The target is a DUF2218 domain-containing protein from Micromonosporaceae.

Target sequence: MPTTTATVRTDRPERYIKQLVSHMGRKIPAELATDGTGTLRFPTGGRVTLTPTDGALILLADATDAAGLAAAEDVVARHLIRFAAHEQLTVTWRPVGVDADAEDPR

Starting nanobody, numbered sequentially along its chain: QVQLVETGGGLVQAGGSLRLSCATSGFLSPTNLYGWYRQAPGKERELVASILISGTTSYADSVKGRFTISRDNAKNTISLEMNSLKPDDTAVYYCNIYNLLRQRLSNWGQGTQVTVSS

The two are predicted to dock like this:
């Protein structure tokens, strides 16, 4: 199951999660947990988990195949960038769990 | 630098069960994705299961329905319950931490050997 993550630097992660869940919840299954974690489930087989942290919004996307993954990534990134136009957020997706990111000291 | 200690491996017959445990030297954090990885001889290390501190889990297709990852926030441990084991599950199993802010894995521990005989 392909999995990617994006870390979005922002001082308002909770606000954007609530906004995304509210907006997308009119179209797809969307949940906001009491701890502030959001979950979006796309009909194309993708799932995006949104986690608030101090200074960042963490996105974790997984899907049944690469096409479903790319669709979920694109929808979430486009909406988040539009919602946060005044901040000019950057969303860069990176694969997780494959040895490409081994603990090389840099 | 977080230290990771894997335990619980061993030799088991096909169809058997094992429970792996991973003790971390730091508190579990929402900025981390906690995972179990495995590496069979001559193969690349692969992600088997992952968990966020919120409880969200993900599994490789080869282990879905048979393996369960869990965490205990109070004990700073990550566990992998492995049921219906197959010879193809034979590997060294490692836990690791993917730092979601830096987008990098931590250092690998020694791992724990799991051997499934037919």
């Amino acid at each position: 199951m392909p999995t990617t993550t994006a870390t979005v630097r922002t001082d308002r992660p909770e606000r954007y999660i609530k906004q995304l869940v509210s907006h997308m919840g009119r179209k797809i299954p969307a949940e906001l947990a009491t701890d502030g974690t959001g979950t979006l489930r796309f009909p194309t087989g993708g799932r995006v988990t949104l986690t608030p942290t101090d200074g960042a919004l963490i996105l974790l996307a997984d899907a049944t195949d690469a096409a479903g993954l790319a669709a979920a990534e694109d929808v979430v990134a486009r909406h988040l960038i539009r919602f946060a136009a005044h901040e000019q957020l950057t969303v860069t997706w990176r694969p997780v769990g494959v040895d490409a990111d081994a603990e090389d000291p840099r | 630098q977080v230290q990771l200690v894997e335990t619980g491996g061993g030799l088991v017959q096909a169809g058997g069960s094992l429970r792996l445990s991973c003790a971390t030297s730091g508190f579990l954090s929402p900025t981390n994705l906690y995972g179990w990885y495995r590496q069979a001889p001559g193969k690349e290390r692969e992600l088997v299961a992952s968990i966020l501190i919120s409880g969200t889990t993900s599994y490789a297709d080869s282990v879905k329905g048979r393996f369960t990852i869990s965490r205990d926030n109070a004990k700073n441990t990550i566990s992998l319950e492995m049921n219906s084991l197959k010879p193809d599950d034979t590997a060294v199993y490692y836990c690791n931490i993917y730092n979601l802010l830096r987008q990098r894995l931590s250092n690998w521990g020694q791992g724990t050997q799991v051997t499934v005989s037919s």

All structures and binding outcomes here are computed predictions, not measurements.

Problem: The binder's S54, in CDR2, grazes target D35 and T37. What happens with S to D at position 54?

Solution: Predicted binding is weaker, and the variant has no reliable pose. A negative charge beside target D35 may be unfavorable. The starting design stays.

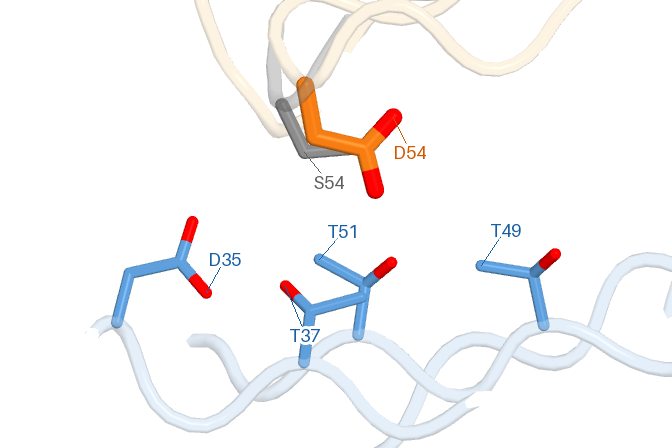
S to D at position 54 near target D35, T37, T49 and T51, with the old side chain gray, the new one orange and target residues blue. Dashes in these pictures mark polar contacts in a single prediction; the description keeps to bonds found in a majority of the models.

Problem: The binder's T31 (CDR1) rests on target T53. In CDR3, its L101 brushes target T7, R9, T53, A56 and I58, and its R104 brushes target D104. What follows from T to P at position 31, L to R at 101 and R to H at 104?

Solution: Predicted affinity is far lower, with no dependable pose. Proline could distort CDR1, or the new arginine could repel target R9, but the effects cannot be separated. None of these mutations is kept.

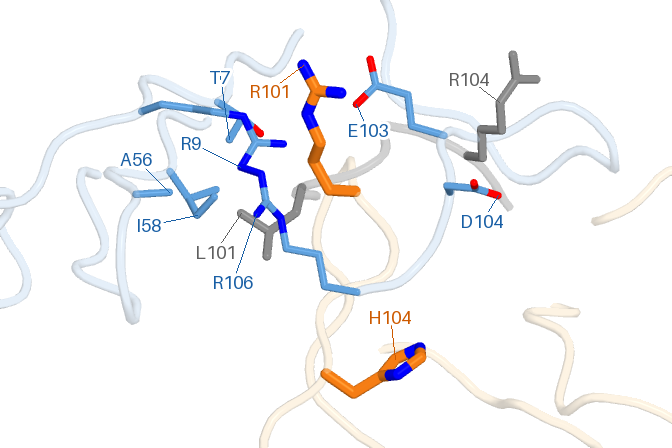
L to R at position 101 and R to H at 104, with target T7, R9, A56, I58 and D104.

Problem: The binder's S58, in CDR2, lies lightly against target M1, T3, R47 and D62. How does S to R at position 58 fare?

Solution: Predicted binding is stronger, and this variant becomes the best design so far. The arginine lies against target L60 and D62 and forms a salt bridge with D62, which probably outweighs the nearby positive charge of target R47. CDR3 contacts also shift: the binder's R104 pairs with target D101, while its Y98 and Q103 give up contacts with target T5.

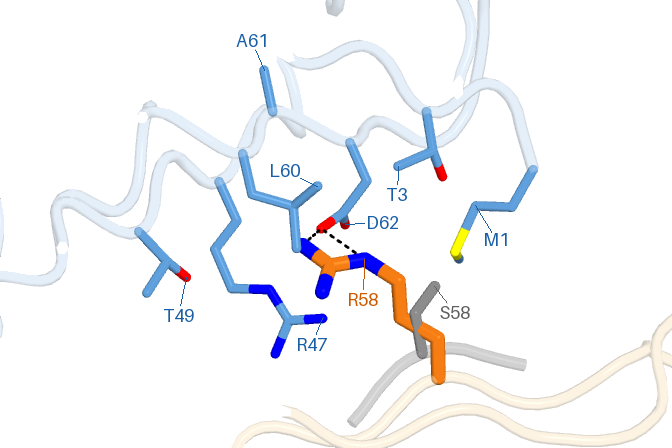
S to R at position 58, with target M1, T3, R47, L60 and D62.

Problem: The binder's P30, in CDR1, only skims target T51 and I58. What does P to R at position 30 do?

Solution: The mutation is expected to enhance affinity and is carried forward alongside R58. The new side chain settles against target T51 and P52, and the residue hydrogen bonds to the backbone of P52. Arginine's reach and hydrogen bond donors seem to suit this stretch of strand.

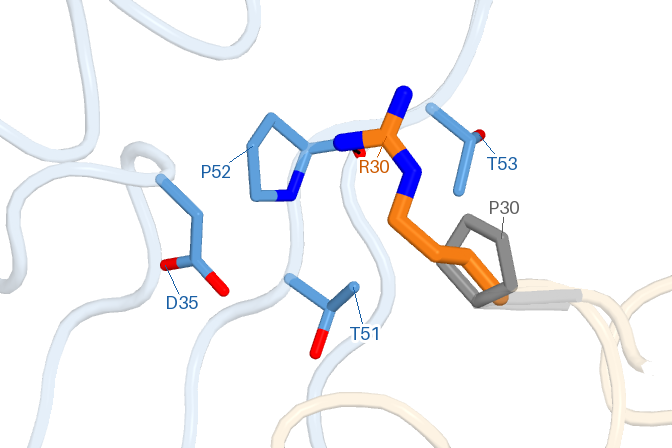
P to R at position 30, with target D35, T51, P52 and T53.

Problem: The binder's T57, in CDR2, makes a backbone hydrogen bond to target R47. What is the effect of T to W at position 57?

Solution: Predicted affinity is higher, so W57 joins R30 and R58 in the best design so far. Tryptophan keeps the backbone bond, hydrogen bonds to target T3 and spreads over T3, R47, L60, A61 and D62. Covering this surface likely makes up for the contacts that the binder's L52 and S54 lose with target T49 and T37.

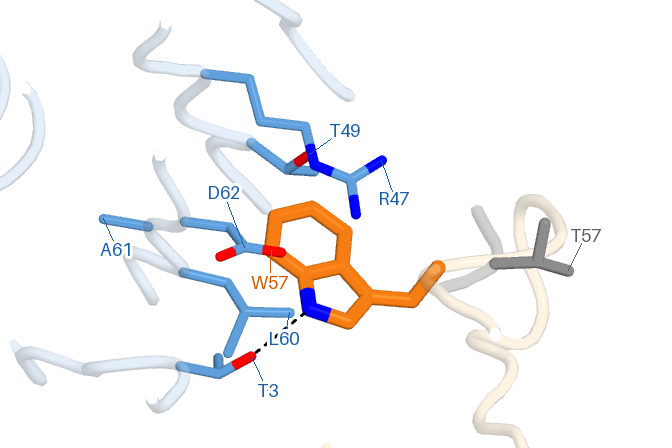
T to W at position 57, with target T3, R47, L60, A61 and D62.

Problem: The binder's S54 still sits at the margin of target D35 and T37. What comes of S to N at position 54?

Solution: Predicted binding is reduced, and serine stays. Asparagine gains a hydrogen bond to target T37, but the binder's W57 loses target T3 and its T31 loses target I58. Since both aspartate and neutral asparagine do worse here, size or shape may matter more than charge.

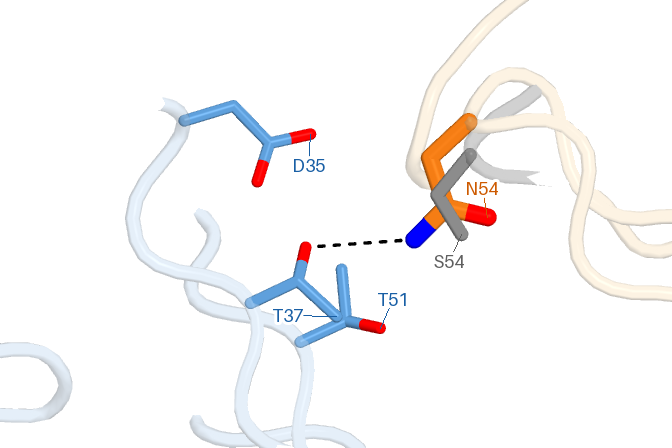
S to N at position 54, with target D35, T37 and T51.

Problem: The binder's Y98, in CDR3, lies against target V96 and G97. How does the design respond to Y to N at position 98?

Solution: Predicted binding is much weaker, and the mutation is dropped. Asparagine hardly reaches either residue, and the binder's R30 and T31 lose contact with target T51 and T53. The broad aromatic ring probably provides a nonpolar contact that helps seat the whole nanobody.

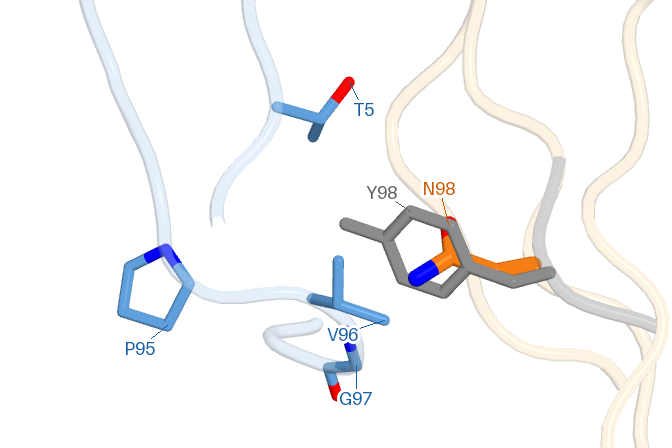
Y to N at position 98, with target T5, P95, V96 and G97.

Problem: In the best design so far, the binder's R30 contacts target T51 and T53 and hydrogen bonds to the backbone of P52. What happens with R to E at position 30?

Solution: Predicted affinity falls sharply, so R30 remains. Glutamate keeps only the contact with target T53, and the binder's W57 loses target T3. A carboxylate cannot donate a hydrogen bond to a backbone carbonyl and may be repelled by nearby target D35.

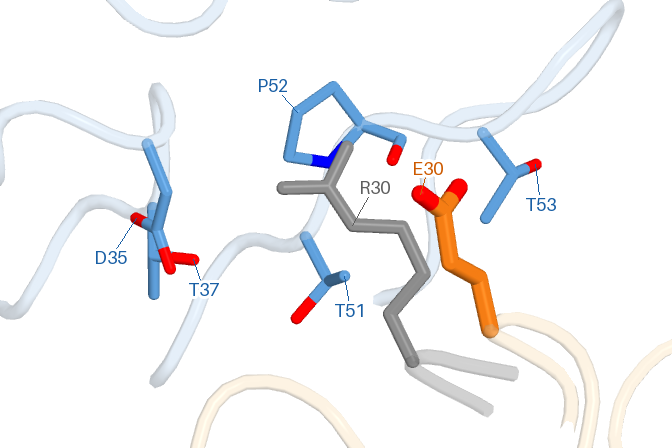
R to E at position 30, with target D35, T51, P52 and T53.

Problem: In the binder's CDR2, I53 and T56 make no lasting target contact, while S54 grazes target D35 and T37. What follows from I to F at position 53, S to N at 54 and T to I at 56?

Solution: The combination is expected to reduce affinity and is set aside. F53 reaches target T51, N54 remains marginal and I56 finds no steady partner. The binder's R30 loses T51, perhaps displaced by the new ring, and its L33 loses target L60. N54 is unfavorable alone, so the other mutations cannot be judged from this variant.

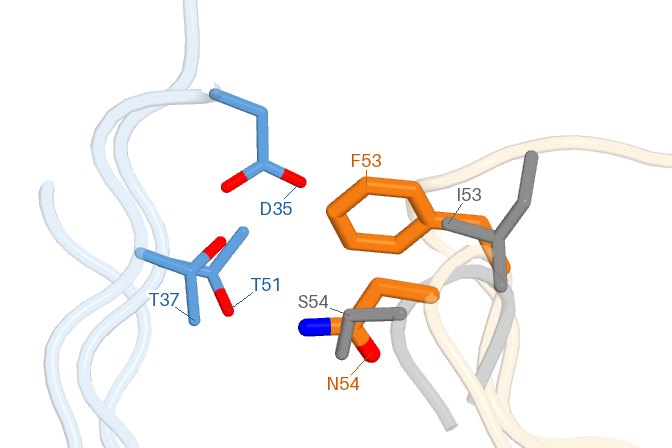
S to N at position 54 and I to F at 53, with target D35, T37 and T51.

Problem: The binder's W57 covers the patch around target T3 and L60. Its R58 pairs with target D62 and hydrogen bonds to T3 and the backbone of M1, while its R104 now has no steady partner. What about W to G at position 57, R to Q at 58 and R to Y at 104?

Solution: Predicted binding is weaker, and the best design so far stands. G57 retains just the backbone bond to target R47, and Q58 just the hydrogen bond to target T3. Y104 touches target D104, which apparently does not offset the lost ring and salt bridge.

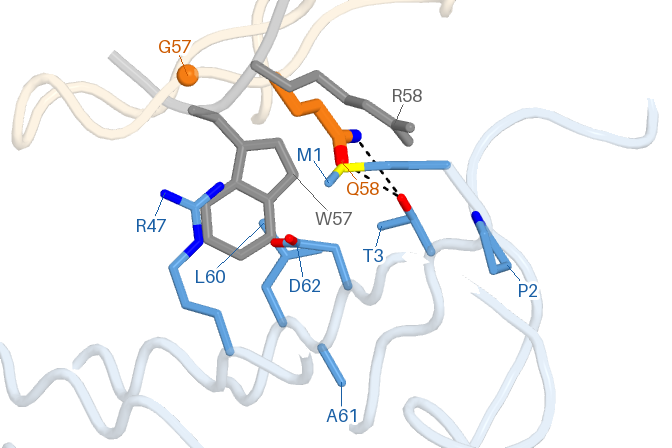
W to G at position 57 and R to Q at 58, with target M1, T3, R47, L60 and D62.

Problem: The binder's L100, in CDR3, nestles against target T5 and I58 and makes a backbone hydrogen bond to target T7. How does L to W at position 100 fare?

Solution: Predicted affinity is much lower, and no trustworthy pose emerges. Tryptophan's double ring may be too bulky to fit while the backbone stays close to target T7. Leucine is retained.

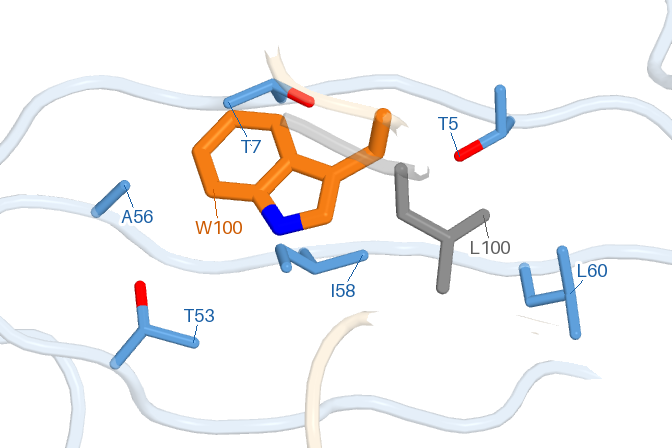
L to W at position 100, laid onto the earlier design's pose, with target T5, T7, I58 and L60.

Problem: The binder's R104, in CDR3, has no persistent contact with the target. What does R to V at position 104 do?

Solution: Predicted binding is essentially unchanged, and the mutation is not adopted. Valine finds no steady partner either, suggesting that this side chain contributes little.

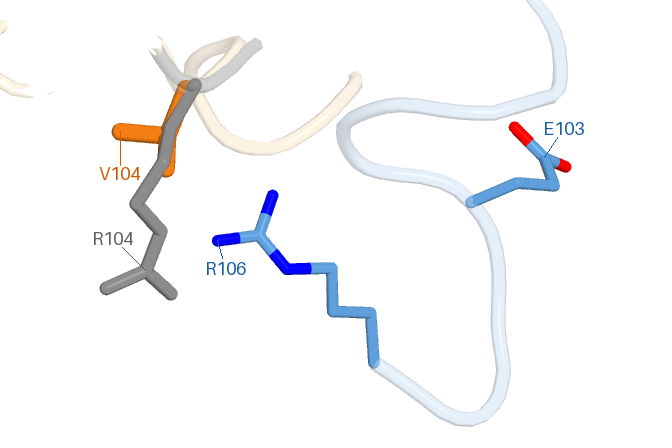
R to V at position 104, with target E103 and R106.

Problem: The binder's L33 (CDR1) rests on target L60. Its L100 contacts target T5, T7 and I58, and its L101 also leans on I58. What comes of L to F at position 33, L to A at 100 and L to P at 101?

Solution: Predicted binding is greatly reduced, with no reliable pose, and all three leucines stay. Alanine offers less nonpolar surface, proline may bend CDR3 and phenylalanine needs more room. Any of these could contribute.

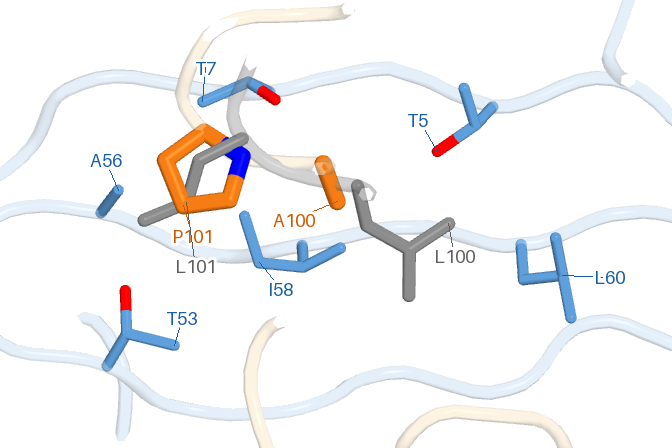
L to A at position 100 and L to P at 101, with target T5, T7, I58 and L60.

Problem: The binder's W57 and R58 engage the region around target T3 and D62, and its Q103 (CDR3) touches target T5. What is the effect of W to S at position 57, R to S at 58 and Q to E at 103?

Solution: Predicted affinity is far lower, so the variant is discarded. S57 keeps only the backbone bond to target R47, S58 hydrogen bonds to target R47 and D62, and E103 forms a salt bridge with target R94. These polar gains seem a poor exchange for the large CDR2 side chains, though E103 could also carry a cost.

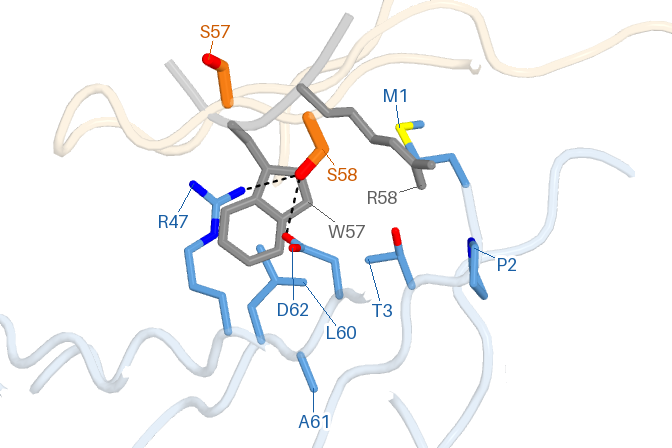
W to S at position 57 and R to S at 58, with target M1, T3, R47, L60 and D62.

Problem: The binder's W57 lies across target T3, R47, L60, A61 and D62, with hydrogen bonds to T3 and R47. What happens with W to R at position 57 alone?

Solution: The mutation is expected to reduce affinity, and tryptophan stays. Arginine preserves only the backbone bond to target R47, and the binder's R58 loses its bond to target M1. Length evidently does not replace the flat ring, and more positive charge near R47 may be unwelcome.

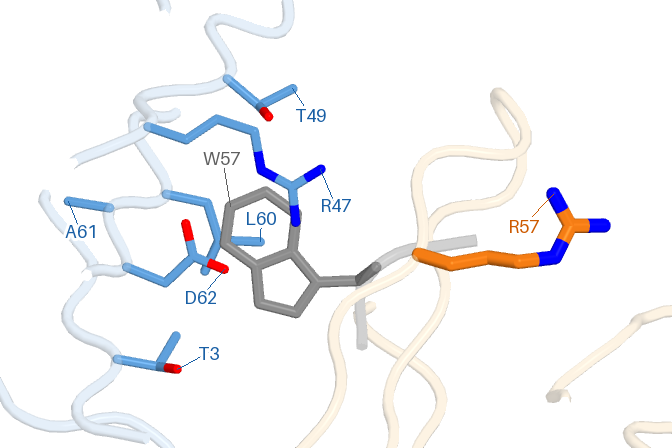
W to R at position 57, with target T3, R47, L60, A61 and D62.

Problem: The binder's L33 sits against target L60. How does L to F at position 33 fare by itself?

Solution: Predicted binding is weaker, so L33 remains. Phenylalanine touches both target L60 and V96, but the binder's T31 loses target T53 and its W57 loses target T3. The larger ring may nudge the neighboring loops out of place.

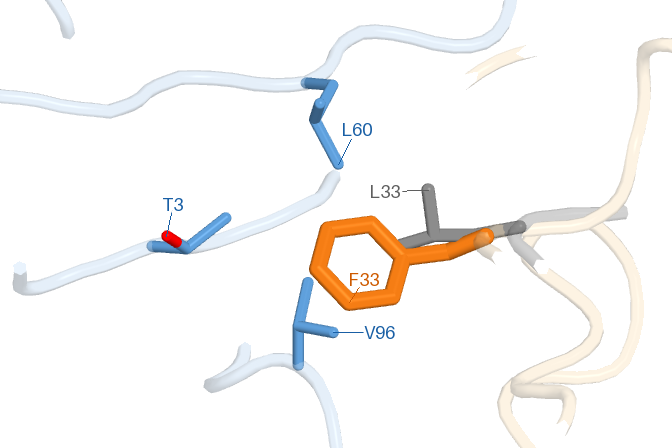
L to F at position 33, with target T3, L60 and V96.

Problem: The binder's T56 has no steady contact, its W57 covers the patch around target T3, and its L100 meets target T5, T7 and I58. What follows from T to I at position 56, W to T at 57 and L to F at 100?

Solution: Predicted binding is improved, and all three mutations are kept. F100 retains leucine's contacts and extends to target L60. I56 brushes target T37, T39, R47 and T49, while the restored T57 keeps only the backbone bond to R47. The binder's L52 regains target T49, although its T31 and L101 lose target I58. Phenylalanine may fill a space too tight for tryptophan, but no variant isolates its effect.

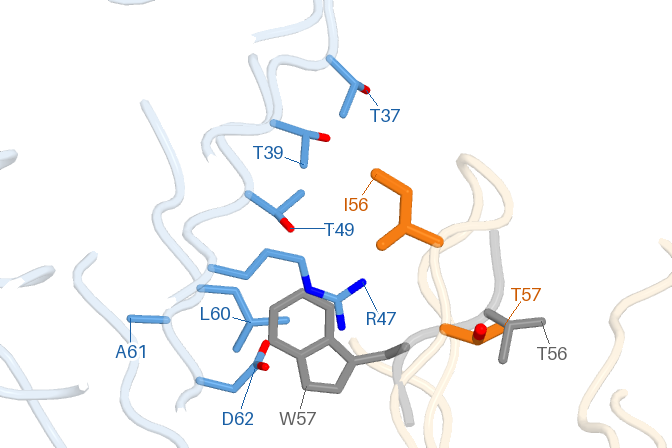
W to T at position 57 and T to I at 56, with target T37, T39, R47, T49, L60 and D62.

This variant is the best overall, with a confidently modelled interface and far stronger predicted binding than the start. It differs from the starting nanobody by R30, I56, R58 and F100.

Final sequence: QVQLVETGGGLVQAGGSLRLSCATSGFLSRTNLYGWYRQAPGKERELVASILISGITRYADSVKGRFTISRDNAKNTISLEMNSLKPDDTAVYYCNIYNFLRQRLSNWGQGTQVTVSS

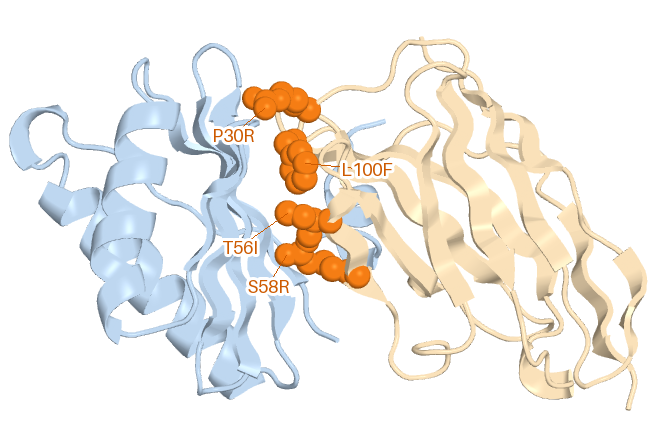
The whole final complex, with the target pale blue, the binder pale orange and side chains that differ from the start as orange spheres.

Against this target, the predictions favor a well-fitted nonpolar center on the strands bearing target T5, T49, I58 and L60. The binder supplies it with leucines at 33 and 52 and with leucine or, in the best combination, phenylalanine at 100. An aromatic Y98 reaches the loop at target V96.

Around that center, the predictions favor arginine at binder position 30, for hydrogen bonding to the backbone of target P52, and at 58, for a salt bridge with target D62. Binder positions 57 and 100 make backbone bonds to target R47 and T7. Tryptophan at 57 helps as a single mutation, yet threonine serves alongside I56 and F100. Position 54 does best as a small serine, while 104 tolerates valine.

In the binder, the predictions argue against glutamate at 30, phenylalanine at 33, aspartate or asparagine at 54, arginine in place of W57, asparagine at 98 and tryptophan at 100. They also discourage shrinking 57 and 58 together, and adding a contact at the expense of those already holding the loops in place.